# Changes to a minibinder for amaranth non-specific lipid-transfer protein 1

The target is non-specific lipid-transfer protein 1 from Amaranthus hypochondriacus.

Target sequence: AVTCTVVTKALGPCMTYLKGTGATPPPANCCAGVRSLKAAAQTVADRRMACNCMKSAAQKTKSLNYKVAARLASQCGVRMSYSVSPNVNCNSVQ

Starting binder sequence: SREKFFAILRDFQDSDDILEFFVNIAPEFPELTKGYPNIDNMTEDEALDILVDNFDAIVKKFPPLTEEEKELVEEVKRKLEERRRNR

The two are predicted to dock like this:
Amino acid sequence: AVTCTVVTKALGPCMTYLKGTGATPPPANCCAGVRSLKAAAQTVADRRMACNCMKSAAQKTKSLNYKVAARLASQCGVRMSYSVSPNVNCNSVQ
Amino acid sequence: SREKFFAILRDFQDSDDILEFFVNIAPEFPELTKGYPNIDNMTEDEALDILVDNFDAIVKKFPPLTEEEKELVEEVKRKLEERRRNR
């Protein structure tokens, strides 16, 4: 099952990138974490939990660059059906 | 290491994220997860309790503190204790 600890561990390598400008690609270990999180989120409940965890983290992180966060999955070559933001409706995630 | 520890404290000032703080600090102080075979199921409340109960002991490993380090430590301690008090 996906928990917020799992999400935090997977996306930890991305945090410096997410606080930057996005001028360079995400680090390889960041993208490995993104792929691992997508692979772990196998059910609708898992994907909604991951969404809620990322939403909560976004609300807590003052220096997060939301434009960079929105592009992270695509920059890592990973398709996701929702973006990370403090306003996302995680109940609509499929 | 001293540098890594204080970098983690500075990140917590920015994020105020208990799980992020715990996930980053736990590898530096393995004693914090003694008795937890898998931290993937650790909740924010459990992590917060561990951090509050152990923060002074962790800081004690790095004397002497500069004035900036003292201020950072006091701010982080205050934030952690306030979070536990308010939940």

Every structure and binding effect described here is a computational prediction, not a measurement.

## D17Y, E20Q and R83K

Together, D17Y, E20Q and R83K are predicted to be beneficial, and this candidate becomes the working design. Binder loop residue D17 rests against target K60; tyrosine keeps that contact, reaches A57 and hydrogen-bonds to T8. In helix 2, Q20 packs against target T8, which E20 only grazes. In helix 4, R83 lies near the like-charged target K60, whereas K83 makes no lasting contact.

Binder D16 gains a backbone hydrogen bond with target K60, while binder Q13 and D14 lose their polar links. Broader packing and less repulsion may both help, but no change can be credited alone.

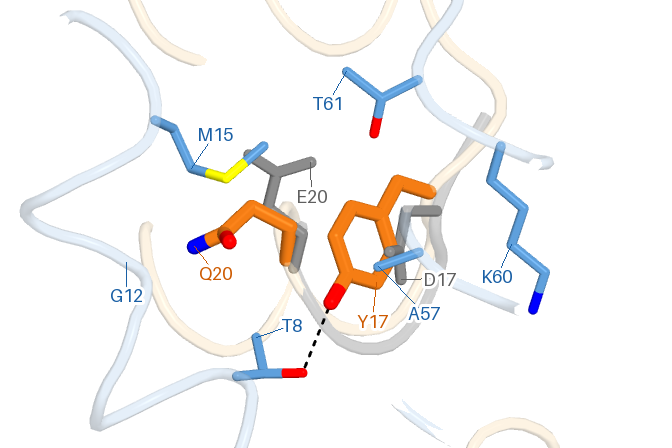
D17Y and E20Q near target T8, A57 and K60, with old side chains gray, new ones orange and target residues blue. Here and below, any dashes link polar atoms that lie close in one sampled model; some don't hold up in repeat predictions, and the text doesn't count them.

## L19Y

Predicted binding is much weaker with L19Y. The binder's leucine, in helix 2, sits against target C4 and T5, and with tyrosine no reliable complex emerges. The site may be suited to a compact aliphatic group.

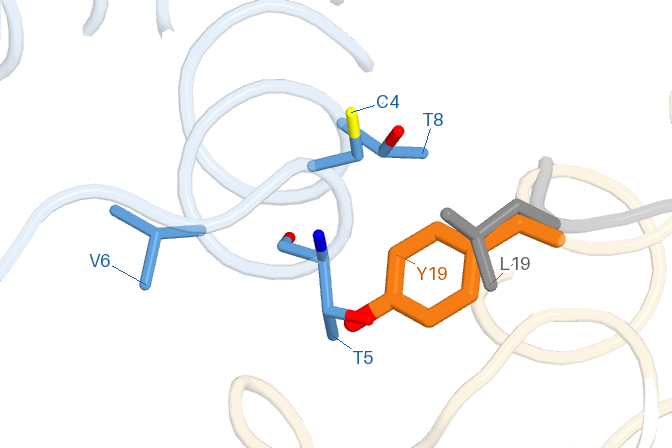
L19Y overlaid on the working design's pose, beside target C4, T5 and T8.

## D11E and L19E

The candidate carrying D11E and L19E comes out far behind in the prediction, with no dependable placement. Binder D11, in helix 1, only brushes target K19. Putting a charge where leucine meets target C4 and T5 is the likelier problem, though the pair does not isolate it.

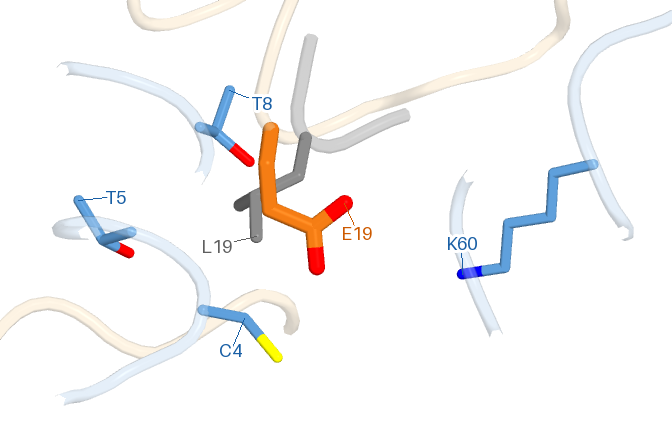
L19E with target C4, T5, T8 and K60.

## V23D

V23D is predicted to be strongly deleterious. Binder V23, in helix 2, packs against target T8 and K9, and the aspartate version has no trustworthy pose. Despite the nearby lysine, nonpolar contact appears to matter more here than complementary charge.

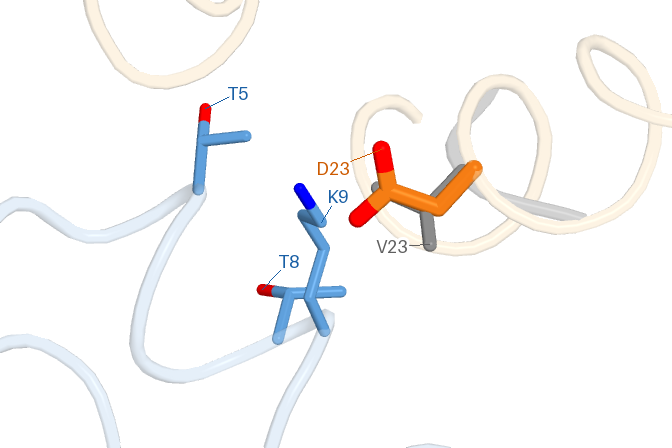
V23D superimposed on the working design's pose, near target T5, T8 and K9.

## S15E and Q20W

With S15E and Q20W, predicted binding is much stronger, and both changes enter the working design. Binder loop residue S15 scarcely reaches target K60 and T61. Glutamate forms a salt bridge with target K19, packs against T61, and hydrogen-bonds to S63 and the backbone of K62 and S63.

At binder position 20, tryptophan trades glutamine's contact with target T8 for packing on G12 and M15, and hydrogen-bonds to the G12 backbone. Glycine's lack of a side chain plausibly lets the broad ring lie close to the target helix. Either change, or both, could account for the gain.

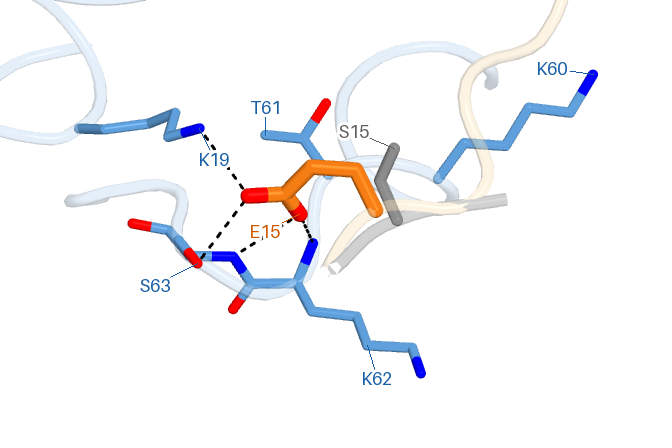
S15E with target K19, T61, K62 and S63.

## V23D alongside E15 and W20

On the updated working design, V23D again falls far behind in the prediction and yields no credible complex. The added contacts apparently cannot compensate for replacing the valine that meets target T8 and K9.

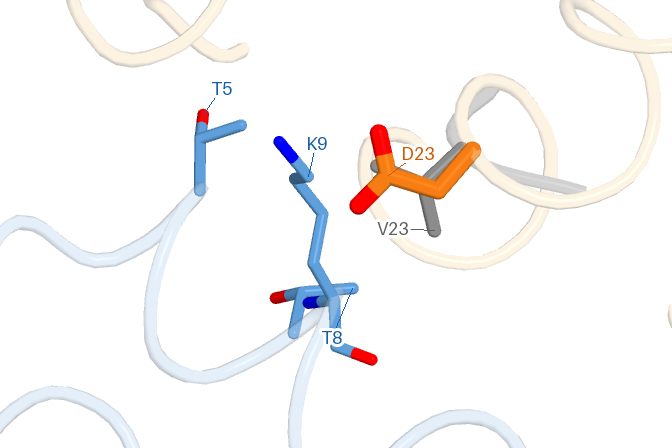
V23D laid over the working design's pose, beside target T5, T8 and K9.

## E15Q and D40K

Combining E15Q with D40K is predicted to be highly deleterious. Binder Q15 packs on target M15 and K19 but lacks glutamate's salt bridge and hydrogen bonds, although binder D14 picks up links to target K19 and S63. In the binder's later loop, K40 retains aspartate's contacts with target T3 and V6 but loses the salt bridge to K9. Removing acidic partners from both target lysines probably explains the decline.

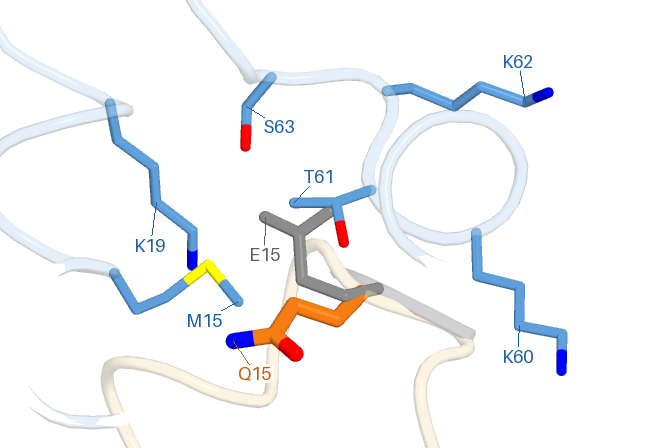
E15Q near target M15, K19, T61 and S63.

## V23P

V23P makes predicted binding much weaker. Proline still touches target K9 but meets T5 in place of T8. Binder D16 loses its hold on target K60, and binder E15 its bond to the target S63 backbone. Proline lacks the amide hydrogen used in helical bonding, so it may distort helix 2 and shift the neighbouring loop.

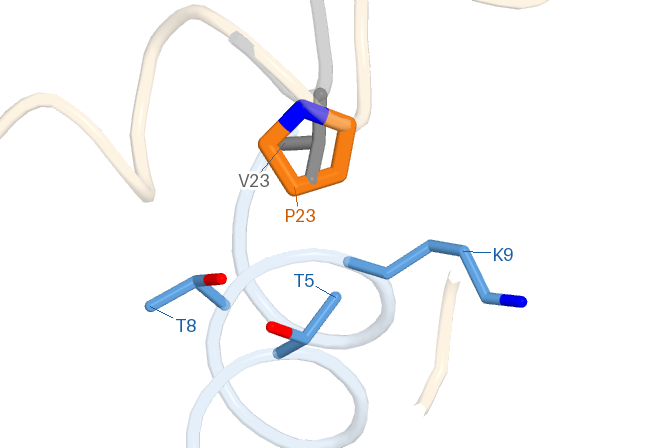
V23P with target T5, T8 and K9.

## V23Q and M42Q

The prediction places the V23Q and M42Q candidate far behind, without a convincing pose. Glutamine puts a longer, polar group where valine meets target T8 and K9. Binder loop residue M42 bonds to target T5 through its backbone, which glutamine could also do, so suspicion falls mainly on V23Q.

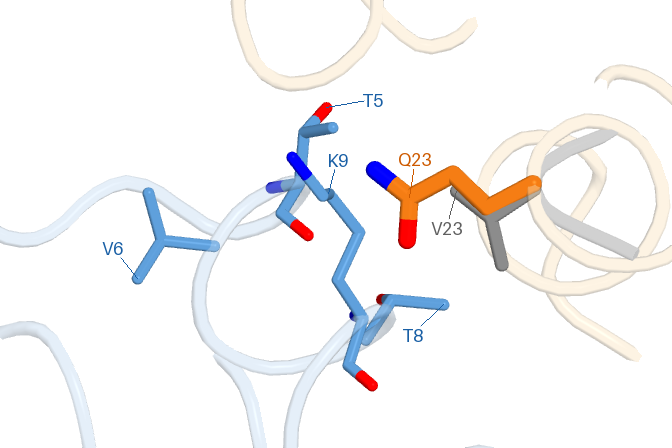
V23Q overlaid on the working design's pose, near target T5, T8 and K9.

## W20F

W20F is predicted to be strongly deleterious. Phenylalanine still covers target G12 and M15 and also touches T8, but it has no ring NH to donate to the G12 backbone. Binder D11 also loses a backbone hydrogen bond to target K19. Aromatic packing alone seems insufficient, pointing to tryptophan's hydrogen bond, its larger ring, or both.

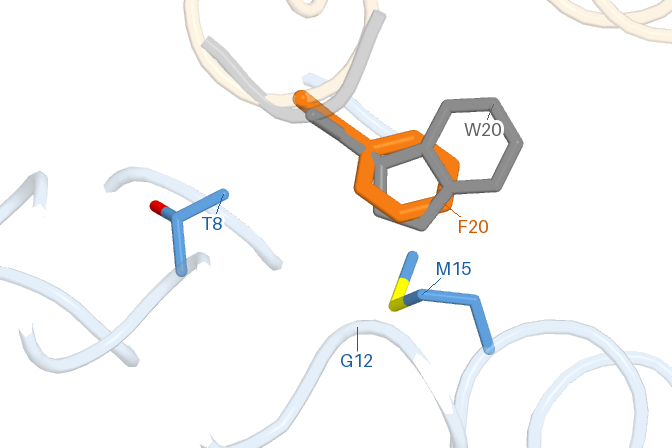
W20F beside target T8, G12 and M15.

## E15Q

On its own, E15Q comes out behind in the prediction. Glutamine only skims the target, giving up the salt bridge to K19 and the bonds to K62 and S63. Binder D14 engages those residues instead, evidently without making up the loss. Since the amide is about the size of the carboxylate, charge appears important. The decline is milder than with D40K included, suggesting that the lysine carries its own cost.

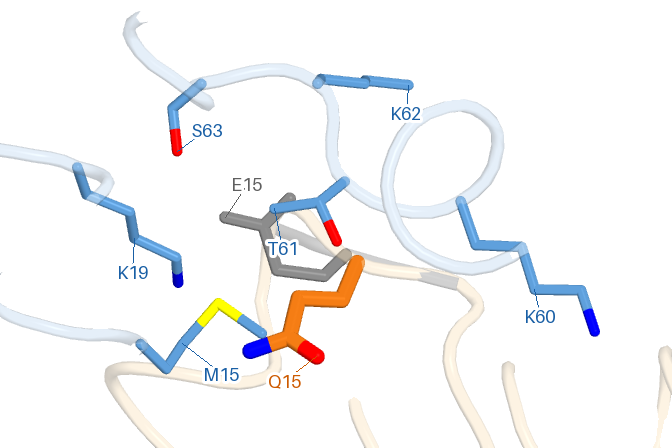
E15Q with target K19, T61, K62 and S63.

## D11N and E15D

Predicted binding is much weaker with D11N and E15D, and the placement is uncertain. In the working design, binder D11 hydrogen-bonds to target T16 and, through its backbone, to K19; asparagine removes its charge. Aspartate at binder position 15 keeps the charge but may be too short to link target K19 with K62 and S63. The effects cannot be separated.

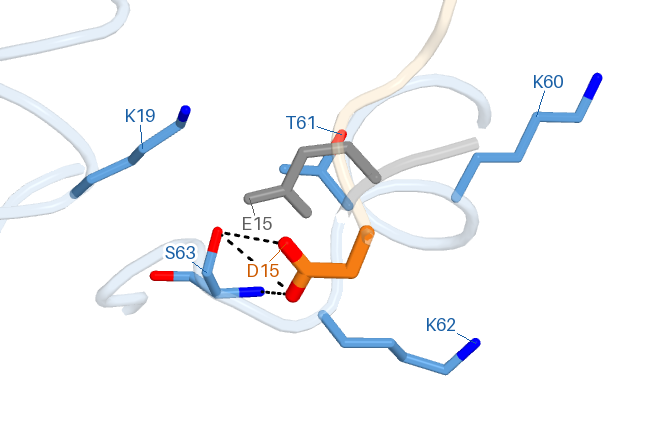
E15D near target K19, K62 and S63.

## D11Y and M42S

D11Y with M42S is predicted to be highly deleterious, leaving no reliable complex. Tyrosine puts a bulky, uncharged ring near target T16 and K19, while serine could alter the binder loop that bonds to target T5. No modelled contacts are available to distinguish these explanations.

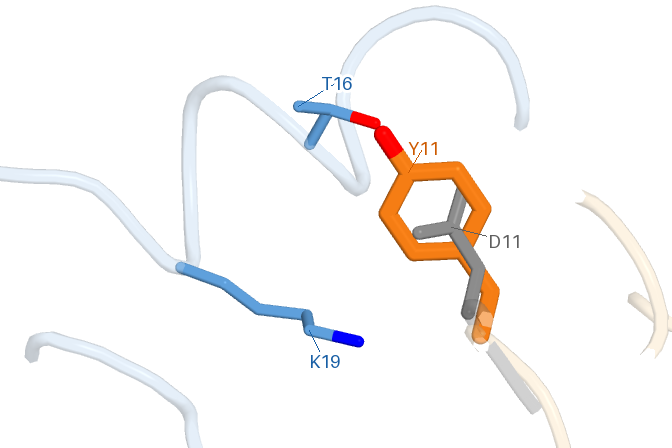
D11Y superimposed on the working design's pose, beside target T16 and K19.

## D11G, Y17D and W20F

The combination of D11G, Y17D and W20F lands far behind in the prediction and has no dependable pose. Glycine removes the side chain that bonds to target T16, and aspartate removes the ring spanning target T8, M15, A57 and K60. W20F is already costly alone, so the contribution of the others is unclear.

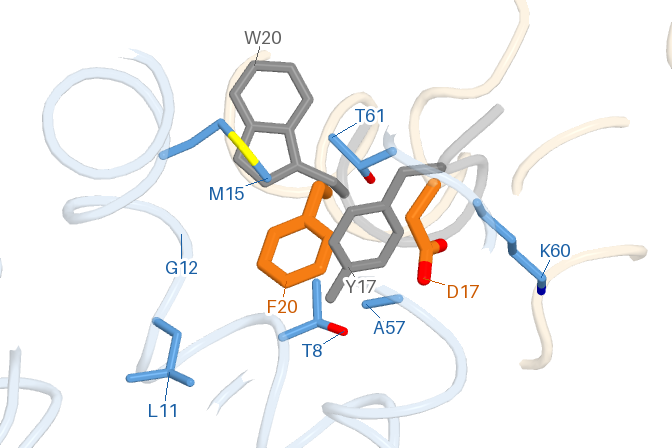
Y17D and W20F with target T8, G12, M15, A57 and K60.

## D11E, D16N and D40E

With D11E, D16N and D40E, predicted binding is much weaker and no credible pose appears. Binder D11 near target T16 and binder D40 near target K9 each lengthen by a methylene, while binder D16 loses its charge beside target K60. Altered reach or loop shape could matter, but nothing here identifies the responsible change.

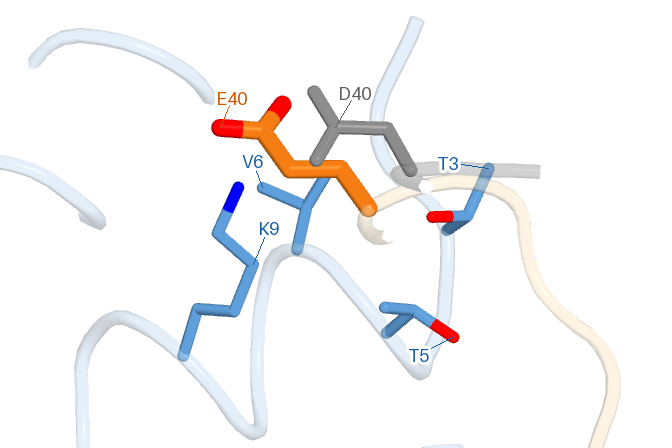
D40E laid over the working design's pose, near target T3, V6 and K9.

## V23H

V23H is predicted to be strongly deleterious. With imidazole replacing valine against target T8 and K9, the binder finds no trustworthy placement. Taken with the other substitutions here, this suggests a need for a small, nonpolar residue that a helix can accommodate.

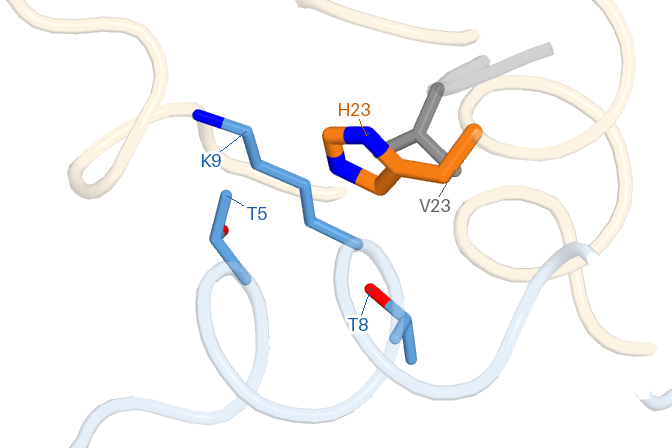
V23H beside target T5, T8 and K9.

## D11E

Alone, D11E comes out ahead in the prediction and joins the working design. Glutamate preserves aspartate's hydrogen bonds to target T16 and K19, adds packing on M15 and T16, and forms a salt bridge with K19. The extra methylene probably supplies the necessary reach. In hindsight, the losses in earlier candidates containing D11E likely stem from the accompanying changes.

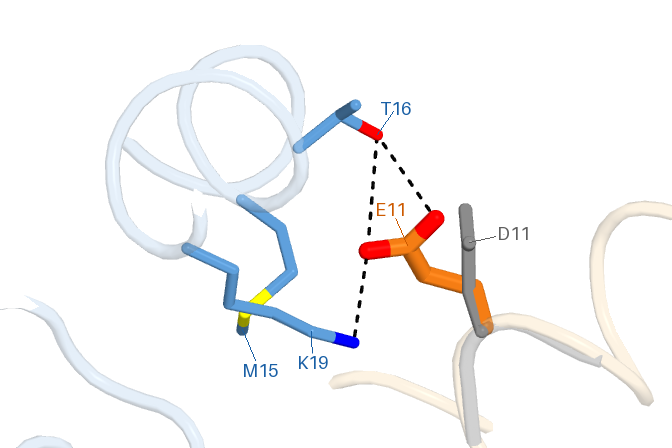
D11E with target M15, T16 and K19.

## Y17Q, W20H and D40T

Y17Q, W20H and D40T together make predicted binding much weaker, with no convincing complex. Glutamine and histidine shrink the aromatic surface covering target T8, G12, M15 and A57, and threonine cannot form a salt bridge with target K9. Any of these could contribute.

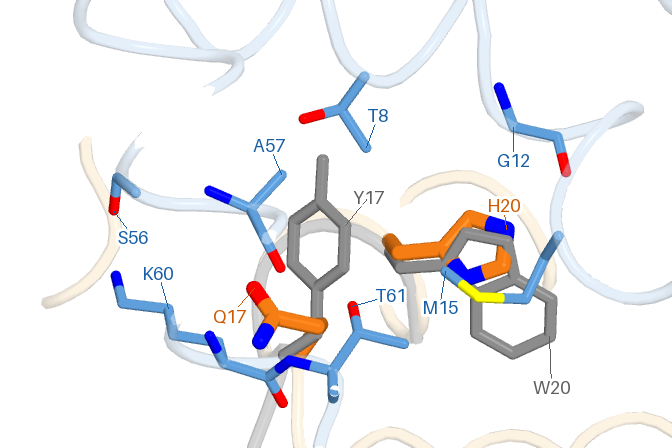
Y17Q and W20H overlaid on the working design's pose, near target T8, G12, M15, A57 and K60.

## What the target asks of a binder

The best design overall carries D11E, S15E, D17Y, E20W and R83K. It has a confidently modelled interface and comes out far ahead of the starting binder in the prediction.

Final binder sequence: SREKFFAILREFQDEDYILWFFVNIAPEFPELTKGYPNIDNMTEDEALDILVDNFDAIVKKFPPLTEEEKELVEEVKRKLEEKRRNR

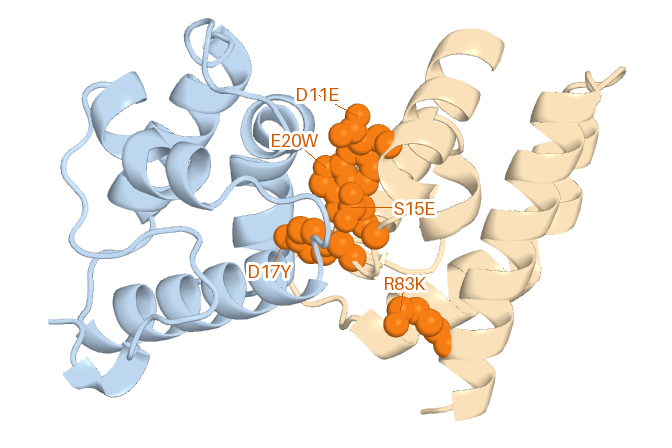
The final complex, with the target pale blue, the binder pale orange and side chains that differ from the start as orange spheres.

The predictions favor a nonpolar and aromatic centre. Binder L19 and V23 supply compact aliphatic packing against target C4, T8 and K9. Binder W20 covers target G12 and M15 while donating a hydrogen bond, and binder Y17 spans target T8 to K60, although its contribution is never isolated.

Around this centre, the predictions favor acids facing the target's lysines. Glutamates at binder positions 11 and 15 reach target K19, with the latter also bonding to the K62 and S63 loop. Binder D40 pairs with target K9, and binder D16 and the untested E44 meet target K60.

They disfavor tyrosine or charge at binder position 19, polar residues or proline at 23, a smaller ring at 20, and loss of the negative charge at 15 and probably at 40.